An arginine on a target helix, with a second arginine one turn along, gave this site its character: a positively charged patch beside a stretch of tyrosine, histidine and alanine side chains. The target was a hemerythrin domain-containing protein from Aquisalimonas lutea, and the binder was a nanobody.

Target sequence: MNTTTLDRLRRDHRNLERLLSLLEEQLDVLERGMTPDFTGMASVVDCLTNDPARYHHPLEDLLLARLERRHPPSAEAIGHRRYQQERLAARGRVLLDRLRDVSAGQLVSRAQLLELGAAYCRAYRTHLRYEEAAVFPQLSAHLTPGDWLEQVTRFHWRRDTPTPAPPEQPPVVPSRFPTDRHAAAAADDGHCPLCAAS

Starting nanobody: QVQLVESGGGLVQAGGSLRLSCAASGFTSSIVTMHWYRQAPGKEREWVAAIFASSGSTHYADSVKGRFTISRDNAKNTVYLQMNSLKPEDTAVYYCNVFVDEDDDDLAEYWGQGTQVTVSA

Folding the sequences together gives this model.
Amino acid sequence: MNTTTLDRLRRDHRNLERLLSLLEEQLDVLERGMTPDFTGMASVVDCLTNDPARYHHPLEDLLLARLERRHPPSAEAIGHRRYQQERLAARGRVLLDRLRDVSAGQLVSRAQLLELGAAYCRAYRTHLRYEEAAVFPQLSAHLTPGDWLEQVTRFHWRRDTPTPAPPEQPPVVPSRFPTDRHAAAAADDGHCPLCAAS
Amino acid sequence: QVQLVESGGGLVQAGGSLRLSCAASGFTSSIVTMHWYRQAPGKEREWVAAIFASSGSTHYADSVKGRFTISRDNAKNTVYLQMNSLKPEDTAVYYCNVFVDEDDDDLAEYWGQGTQVTVSA
């Protein structure tokens, strides 16, 4: 068993939770009748919705494919996880579109934004906790040490072969988080705390 | 309306046993998984055990494997945690946690209030 890989996945989750907290702070501003940073909110939602697909989900998918072969009853948890991810992507797209509509000067219901945002954050947090409670323990229980090594090796080979150091730990830059749009502007866009490179 | 009520906590000497119960009520939808968590004073809440409703498979944190057993009674919508060979480091508030399929196919998470377990040396 490779506890380092699970620790990486958990760190990714904690970084996603930090982004959710930033979004929730802005939703609270909106709930109190004040004007939040809609552009910043859109940036955070874009990151939450799109960036795990590059750095977090591919590793999970490789591990879960092996888990299902090792322990077919795990298909239940894997199916629930997949459905949650599809629902979150759809919710994120809708929320992002509404935030961009507001930034472009269109009228968007305050109540609708609050409802969409709250539902998105709650569903997202539930999904992360589900993975840690219902999925990760099965990985620990059923994957052999060889399975862990093989899937981590496949993950790194698929992403990058020139230099091995950066792929094992996506950059976690706290200065990218709090309303810090300038750090994101220095990147090629699409950078998120979970992204290792563009 | 969904309620989770833990019971069975208490004071026990090291090496002893306790059985925790969590009664779940108010569900209109299917329970997917049931879990136990614990939180020791000054520490973060940690996962202890899980049981999957459909398959019945069980999973445990390394620190409790071989000593704790999670089980459930479908007729009563109750999950149990049998804790044997208790150690002082098992002292914590134990929380019941469930994931439920809601009507809109989103998972919902529910927590109980917790029950105290104290293991004296």

All structures and binding outcomes described here were computational predictions, and none was measured. Residues were numbered sequentially along each chain, without an antibody numbering scheme.

In the starting model, the nanobody's CDR3 loop met those arginines, target Arg87 and Arg91, and reached across to target Tyr130. CDR1 lay against target His80, while CDR2 and the framework covered the surface around target Ala133 and Ala134. Each candidate carried replacements in the nanobody and was compared with the baseline, the best design up to that point.

The first candidate, p.Thr33Trp with p.Asp106Tyr, ranked far lower than the starting design. Thr33 in CDR1 had only grazed target Tyr130, whereas Asp106 in CDR3 had formed salt bridges with target Arg87 and Arg91. The variant could not be placed reliably, so lost charge pairing and crowding at position 33 were both possible causes.

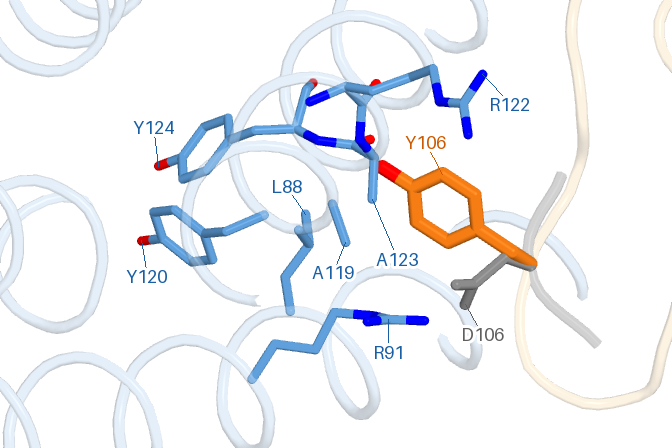
The p.Asp106Tyr variant is laid onto the earlier pose near target Arg91 and Arg122, with the old side chain gray, the new one orange and target residues blue. Dashes in these pictures mark polar contacts in a single prediction; some don't hold up in repeat predictions, and the text doesn't count them.

Pairing p.Val32Ile with p.Thr33Phe was predicted to be strongly deleterious. Val32 had rested against target His80, and again no dependable complex emerged. The shared feature with the previous candidate was an aromatic ring at position 33, which suggested limited tolerance there without proving it.

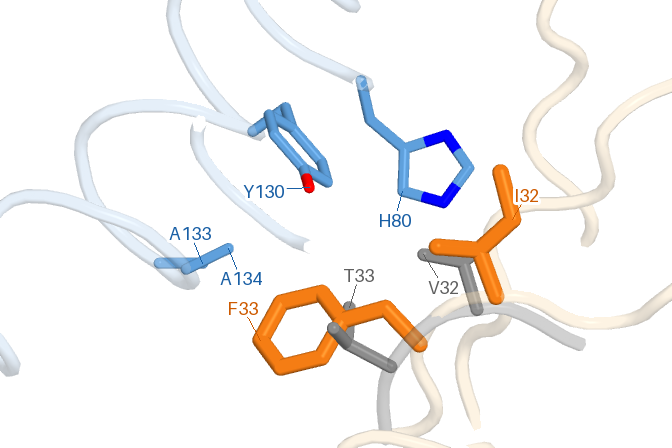
Replacements p.Thr33Phe and p.Val32Ile are shown with target His80, Tyr130 and Ala134.

The combination of p.Val32Tyr and p.Leu107Trp was predicted to be neutral. Tyr32 kept the contact with target His80, reached Tyr130 and hydrogen-bonded to Gln84. In CDR3, Leu107 had touched target Gln84 and Tyr130; the tryptophan spread from Tyr83 to Thr126 and hydrogen-bonded to the Ala123 backbone. However, nanobody Asp104 and Asp106 both lost their bonds to target Arg87, which may have cancelled the gains. The baseline stayed unchanged.

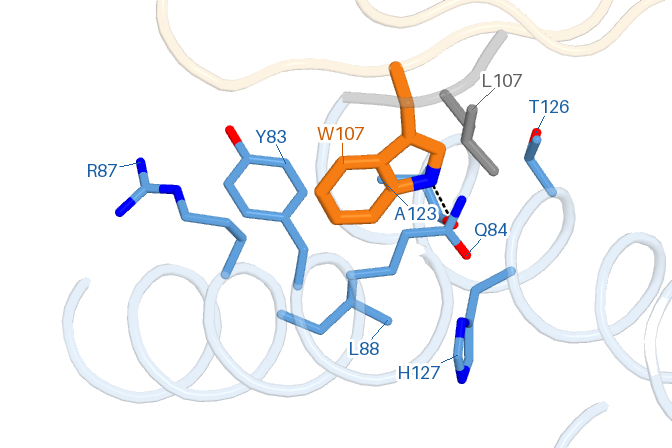
Replacement p.Leu107Trp is shown among target Tyr83, Gln84, Arg87 and Ala123.

A candidate carrying p.Asp105Gly and p.Ala108Tyr, both in CDR3, outperformed the baseline in silico by a wide margin. Asp105 had touched and hydrogen-bonded to target Tyr83, whereas the glycine bonded to Arg87 through its backbone. Ala108 had scarcely reached target Thr126, but the tyrosine lay against Arg122. Nanobody Asp106 also gained a salt bridge to that arginine, and Asp101 and Leu107 picked up target His80. Glycine permits backbone angles that other residues resist, so the loop may have settled more closely, although the replacements could not be credited separately. Both were carried forward.

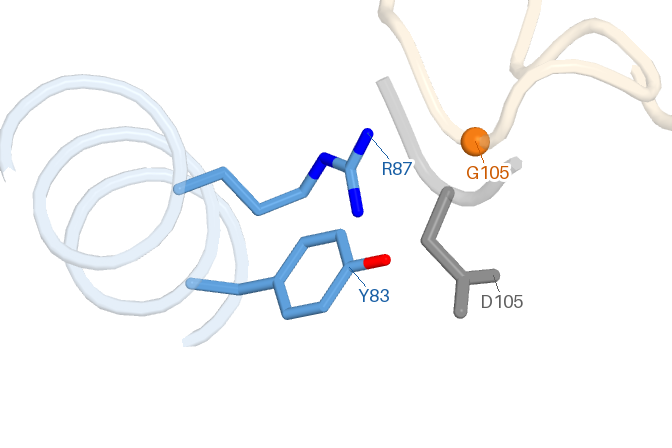
Replacement p.Asp105Gly is shown beside target Tyr83 and Arg87.

With p.Val32Asn, p.Gly105Arg and p.Leu107Phe, the nanobody was less likely to bind, by the model. Asn32 traded target His80 for a hydrogen bond to Tyr130, and Arg105 made backbone hydrogen bonds with target Tyr83 and Arg87. Phe107 left target His80 and Tyr130 for Arg87, Ala123 and His127, while CDR2 lost its hold on target Glu76. Withdrawal from His80, or extra positive charge beside the arginines, could have accounted for the decline.

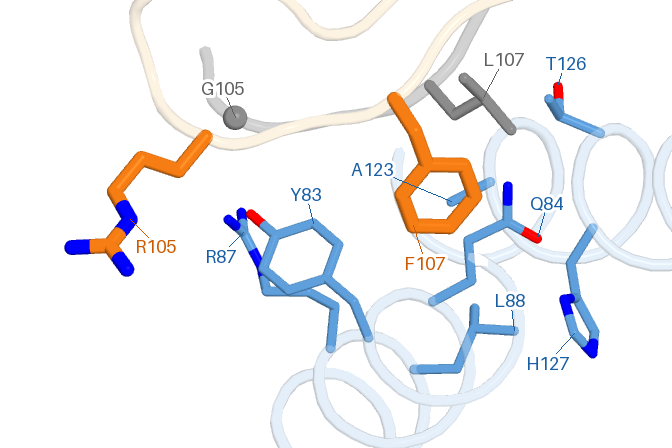
Replacements p.Leu107Phe and p.Gly105Arg are shown near target Tyr83, Arg87 and His127.

Next, p.Leu107Ala with p.Tyr108His underperformed in silico. The leucine had lain against target His80, Gln84, Thr126 and Tyr130, and alanine reached only Gln84. Since His108 still met target Arg122, the reduced nonpolar surface at position 107 was the more evident explanation.

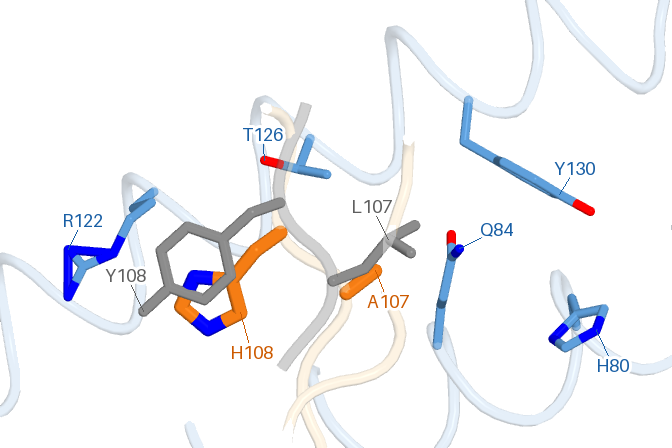
Replacements p.Leu107Ala and p.Tyr108His are shown with target Gln84, Arg122 and Tyr130.

Introducing p.Gly105Phe and p.Asp106Trp made binding much less likely, by the model. Phe105 leaned on target Tyr83 but gave up the backbone bond to Arg87. Trp106 covered target Arg87, Leu88, Arg91 and Ala123 in place of the aspartate's salt bridges, and nanobody Asp101 and Leu107 lost target His80. Aromatic surface apparently made a poor substitute for charge pairing in this loop.

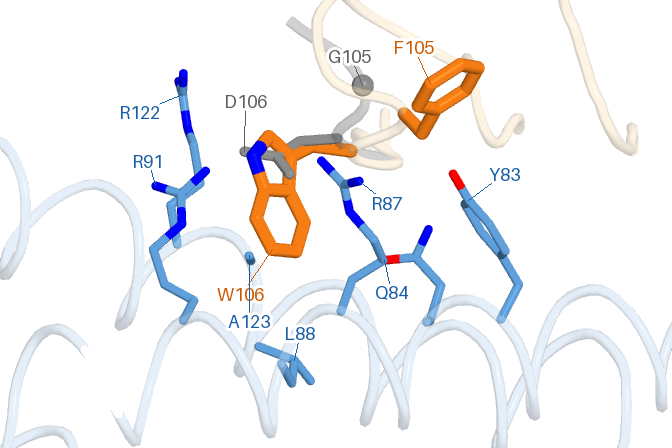
Replacements p.Asp106Trp and p.Gly105Phe are shown against target Tyr83, Arg87 and Arg91.

The candidate with p.Ser54Tyr, p.Gly105Leu and p.Leu107His ranked far lower. Ser54 in CDR2 had been at the fringe of target Glu76, while the other positions had supplied the backbone bond to Arg87 and the nonpolar contact around His80. No trustworthy arrangement was predicted, so the loss could not be traced to one replacement.

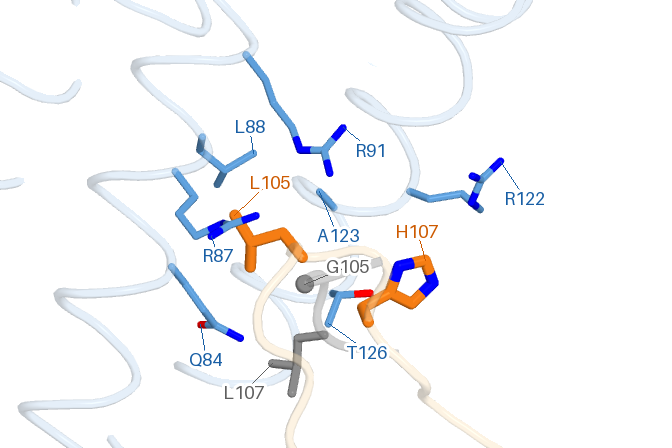
Replacements p.Leu107His and p.Gly105Leu are shown near target Gln84, Arg87 and Thr126.

Combining p.Phe99Trp with p.Gly105Ala was also predicted to be highly deleterious. Phe99 in CDR3 had fitted against target Thr126, Arg129, Tyr130 and Ala133, and the variant's position on the target was left uncertain. The larger ring might have overfilled that space, or even a methyl group at position 105 might have constrained the loop.

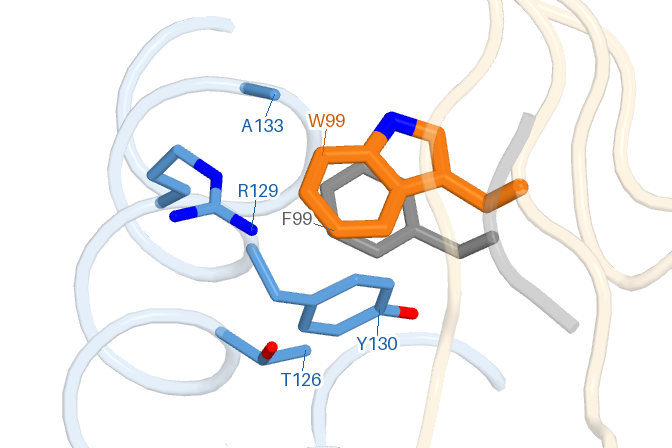
Replacement p.Phe99Trp is shown with target Thr126, Arg129, Tyr130 and Ala133.

Together, p.Val32Leu and p.Asp106His underperformed badly in silico. Leu32 met target His80 just as valine had. His106 touched and hydrogen-bonded to target Arg91, but the salt bridges disappeared, as did the backbone bonds from nanobody Asp104 to target Arg87 and from Leu107 to target Arg122. These losses pointed toward the missing carboxylate.

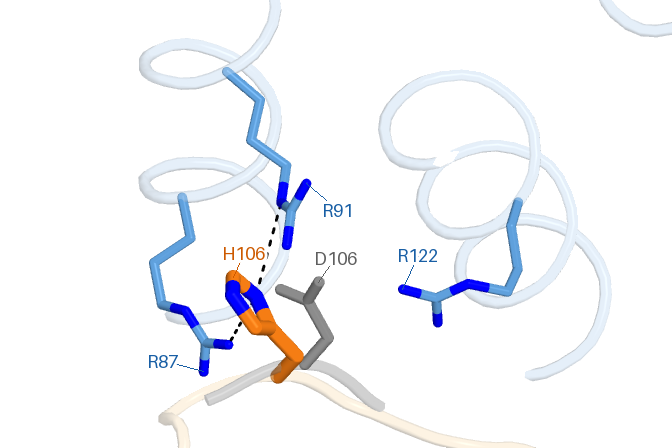
Replacement p.Asp106His is shown among target Arg87, Arg91 and Arg122.

A far lower rank also followed p.Asp106Gln with p.Leu107Asn, and the model found no convincing complex. Glutamine could offer the target arginines hydrogen bonds but no negative charge, and asparagine put a polar group where leucine had met target His80 and Tyr130. Either change could have been costly.

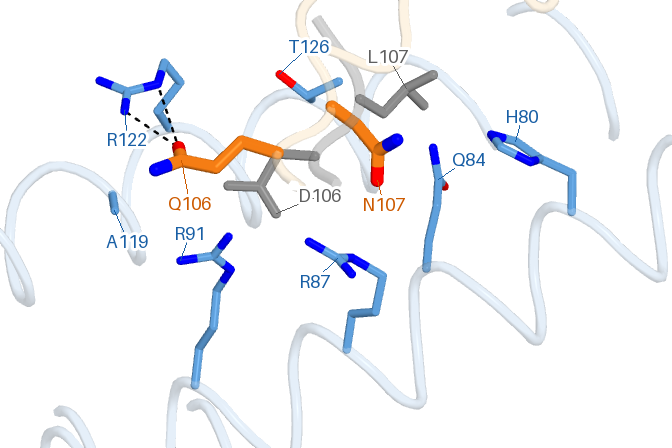
Replacements p.Leu107Asn and p.Asp106Gln are shown with target His80, Arg87 and Arg122.

The pair p.Gly105Thr and p.Tyr108Trp was predicted to be deleterious. Trp108 preserved the contact with target Arg122, and nanobody Asp106 came closer to target Arg91 and Ala123. Thr105, however, only brushed target Arg87, without glycine's hydrogen bond. Every candidate that gave up this glycine had ranked lower, though always with other replacements present.

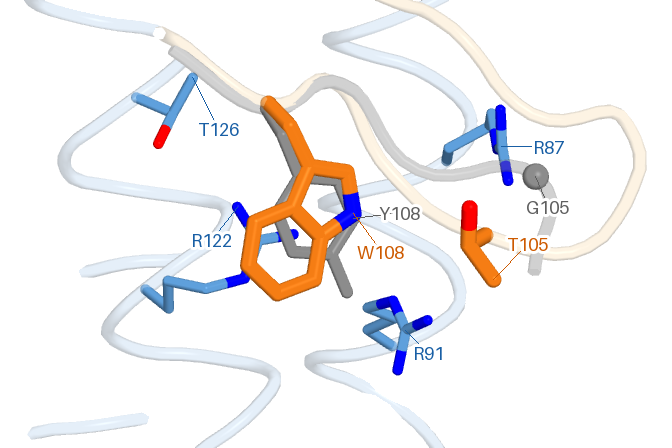
Replacements p.Gly105Thr and p.Tyr108Trp are shown near target Arg87 and Arg122.

With p.Asn97Met and p.Leu107Ile, the candidate ranked far higher and became the baseline. Asn97, at the base of CDR3, had made no consistent target contact, and methionine only just reached target Arg129. Ile107 kept target His80, Gln84 and the backbone bond to Arg122, but lost Thr126 and Tyr130. Elsewhere, nanobody Tyr37, Trp47 and His59 gained contacts with target Arg129, Ala133 and Pro137, respectively, while Phe52 and Ser55 released target Glu76. The local contacts did not explain so large a gain; a shift in how the nanobody sat may have contributed.

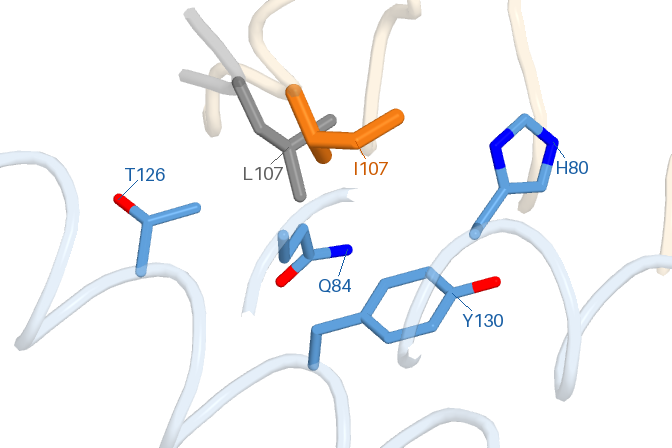
Replacement p.Leu107Ile is shown with target His80, Gln84, Thr126 and Tyr130.

The set p.Thr33Val, p.Phe52Ser and p.Ser54Arg was much less likely to bind, by the model, and yielded no reliable placement. In the baseline, Thr33 had skimmed target Ala134, Phe52 in CDR2 had covered Ala77, Ala134 and Gln138, and Ser54 had hydrogen-bonded to Glu76. Removing the ring was a plausible cause, but so was losing Thr33, whose replacement had accompanied a steep fall each time.

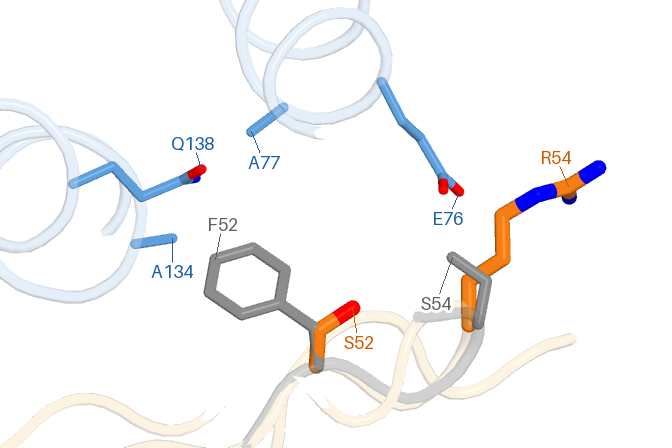
The variant with p.Phe52Ser and p.Ser54Arg is laid onto the earlier pose near target Glu76, Ala77, Ala134 and Gln138.

The combination of p.Val32Leu, p.Ser54Arg and p.Ser57Glu was predicted to be beneficial, and all were carried forward. Leu32 kept target His80, and Arg54 turned the hydrogen bond with target Glu76 into a salt bridge. Ser57 in CDR2 had hardly met target His71; the longer glutamate lay against it and hydrogen-bonded to both His71 and His142. Nanobody Ile107 also regained target Tyr130. The new polar pairings probably helped. Leu32 and Arg54 had each appeared in a much weaker candidate by prediction, so their companions now seemed the likelier causes of those falls.

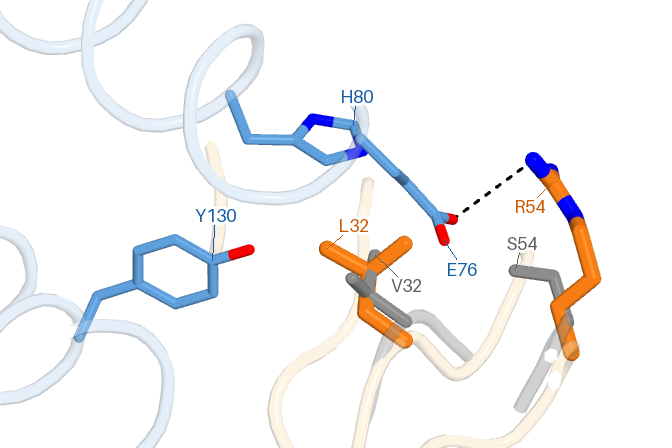
Replacements p.Val32Leu and p.Ser54Arg are shown with target Glu76, His80 and Tyr130.

A candidate bearing p.Glu57Trp and p.Tyr108Val underperformed severely in silico. Trp57 abandoned the target histidines for Pro137, Gln138 and Ala141. Val108 left target Arg122 and only grazed Thr126, and nanobody Asp106 and Ile107 lost their bonds to Arg122 as well. This suggested that a ring at position 108 helped hold the arginine against the loop.

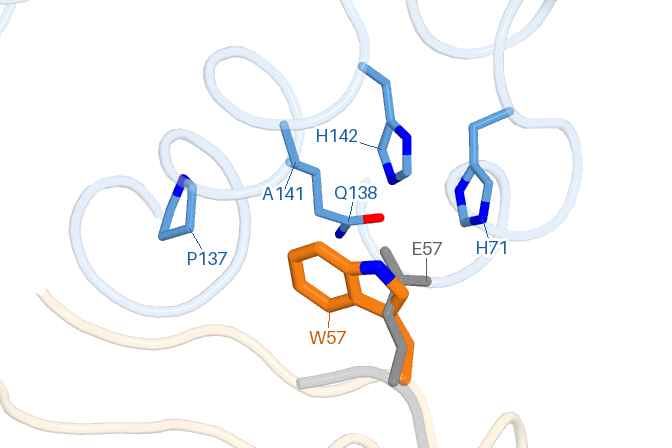
Replacement p.Glu57Trp is shown among target His71, Pro137, Gln138 and His142.

The best design overall carried p.Val32Leu, p.Ser54Arg, p.Ser57Glu, p.Asn97Met, p.Asp105Gly, p.Leu107Ile and p.Ala108Tyr. It ranked far higher than the starting nanobody, and its interface was predicted with confidence.

Final nanobody: QVQLVESGGGLVQAGGSLRLSCAASGFTSSILTMHWYRQAPGKEREWVAAIFARSGETHYADSVKGRFTISRDNAKNTVYLQMNSLKPEDTAVYYCMVFVDEDDGDIYEYWGQGTQVTVSA

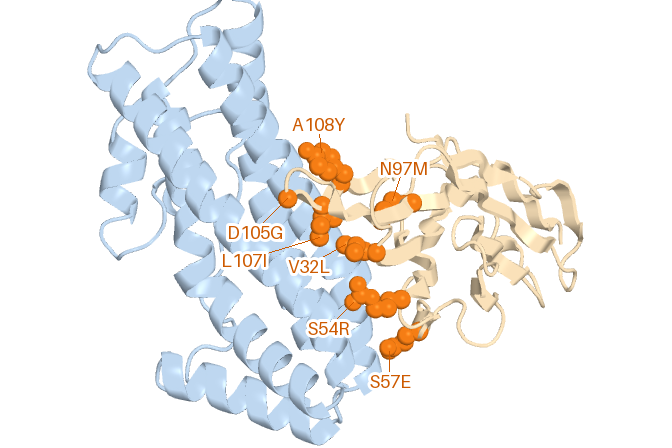
The whole final complex is shown with the target pale blue, the nanobody pale orange and the side chains that differ from the start as orange spheres.

Although no replacement was tested alone, the predictions favored a consistent chemistry. Target Arg87, Arg91 and Arg122 called for aspartate at nanobody position 106, with glycine at 105 and tyrosine at 108. The surface formed by target His80, Gln84 and Tyr130 suited branched aliphatic side chains, with isoleucine at 107 and leucine at 32. Nanobody Phe99 and Glu109 engaged the region of target Arg129, while Trp47, Phe52 and His59 covered the stretch from target Ala133 to Gln138; methionine at 97 accompanied a large gain with little direct contact. In CDR2, the predictions favored arginine at 54 for target Glu76 and glutamate at 57 for target His71 and His142. They weighed against removing the charge at 106, restoring a side chain at 105, making 107 small or polar and, less certainly, altering Thr33, Phe52 or Phe99. New tryptophans, even those that touched more of the target, never featured in a candidate that ranked higher.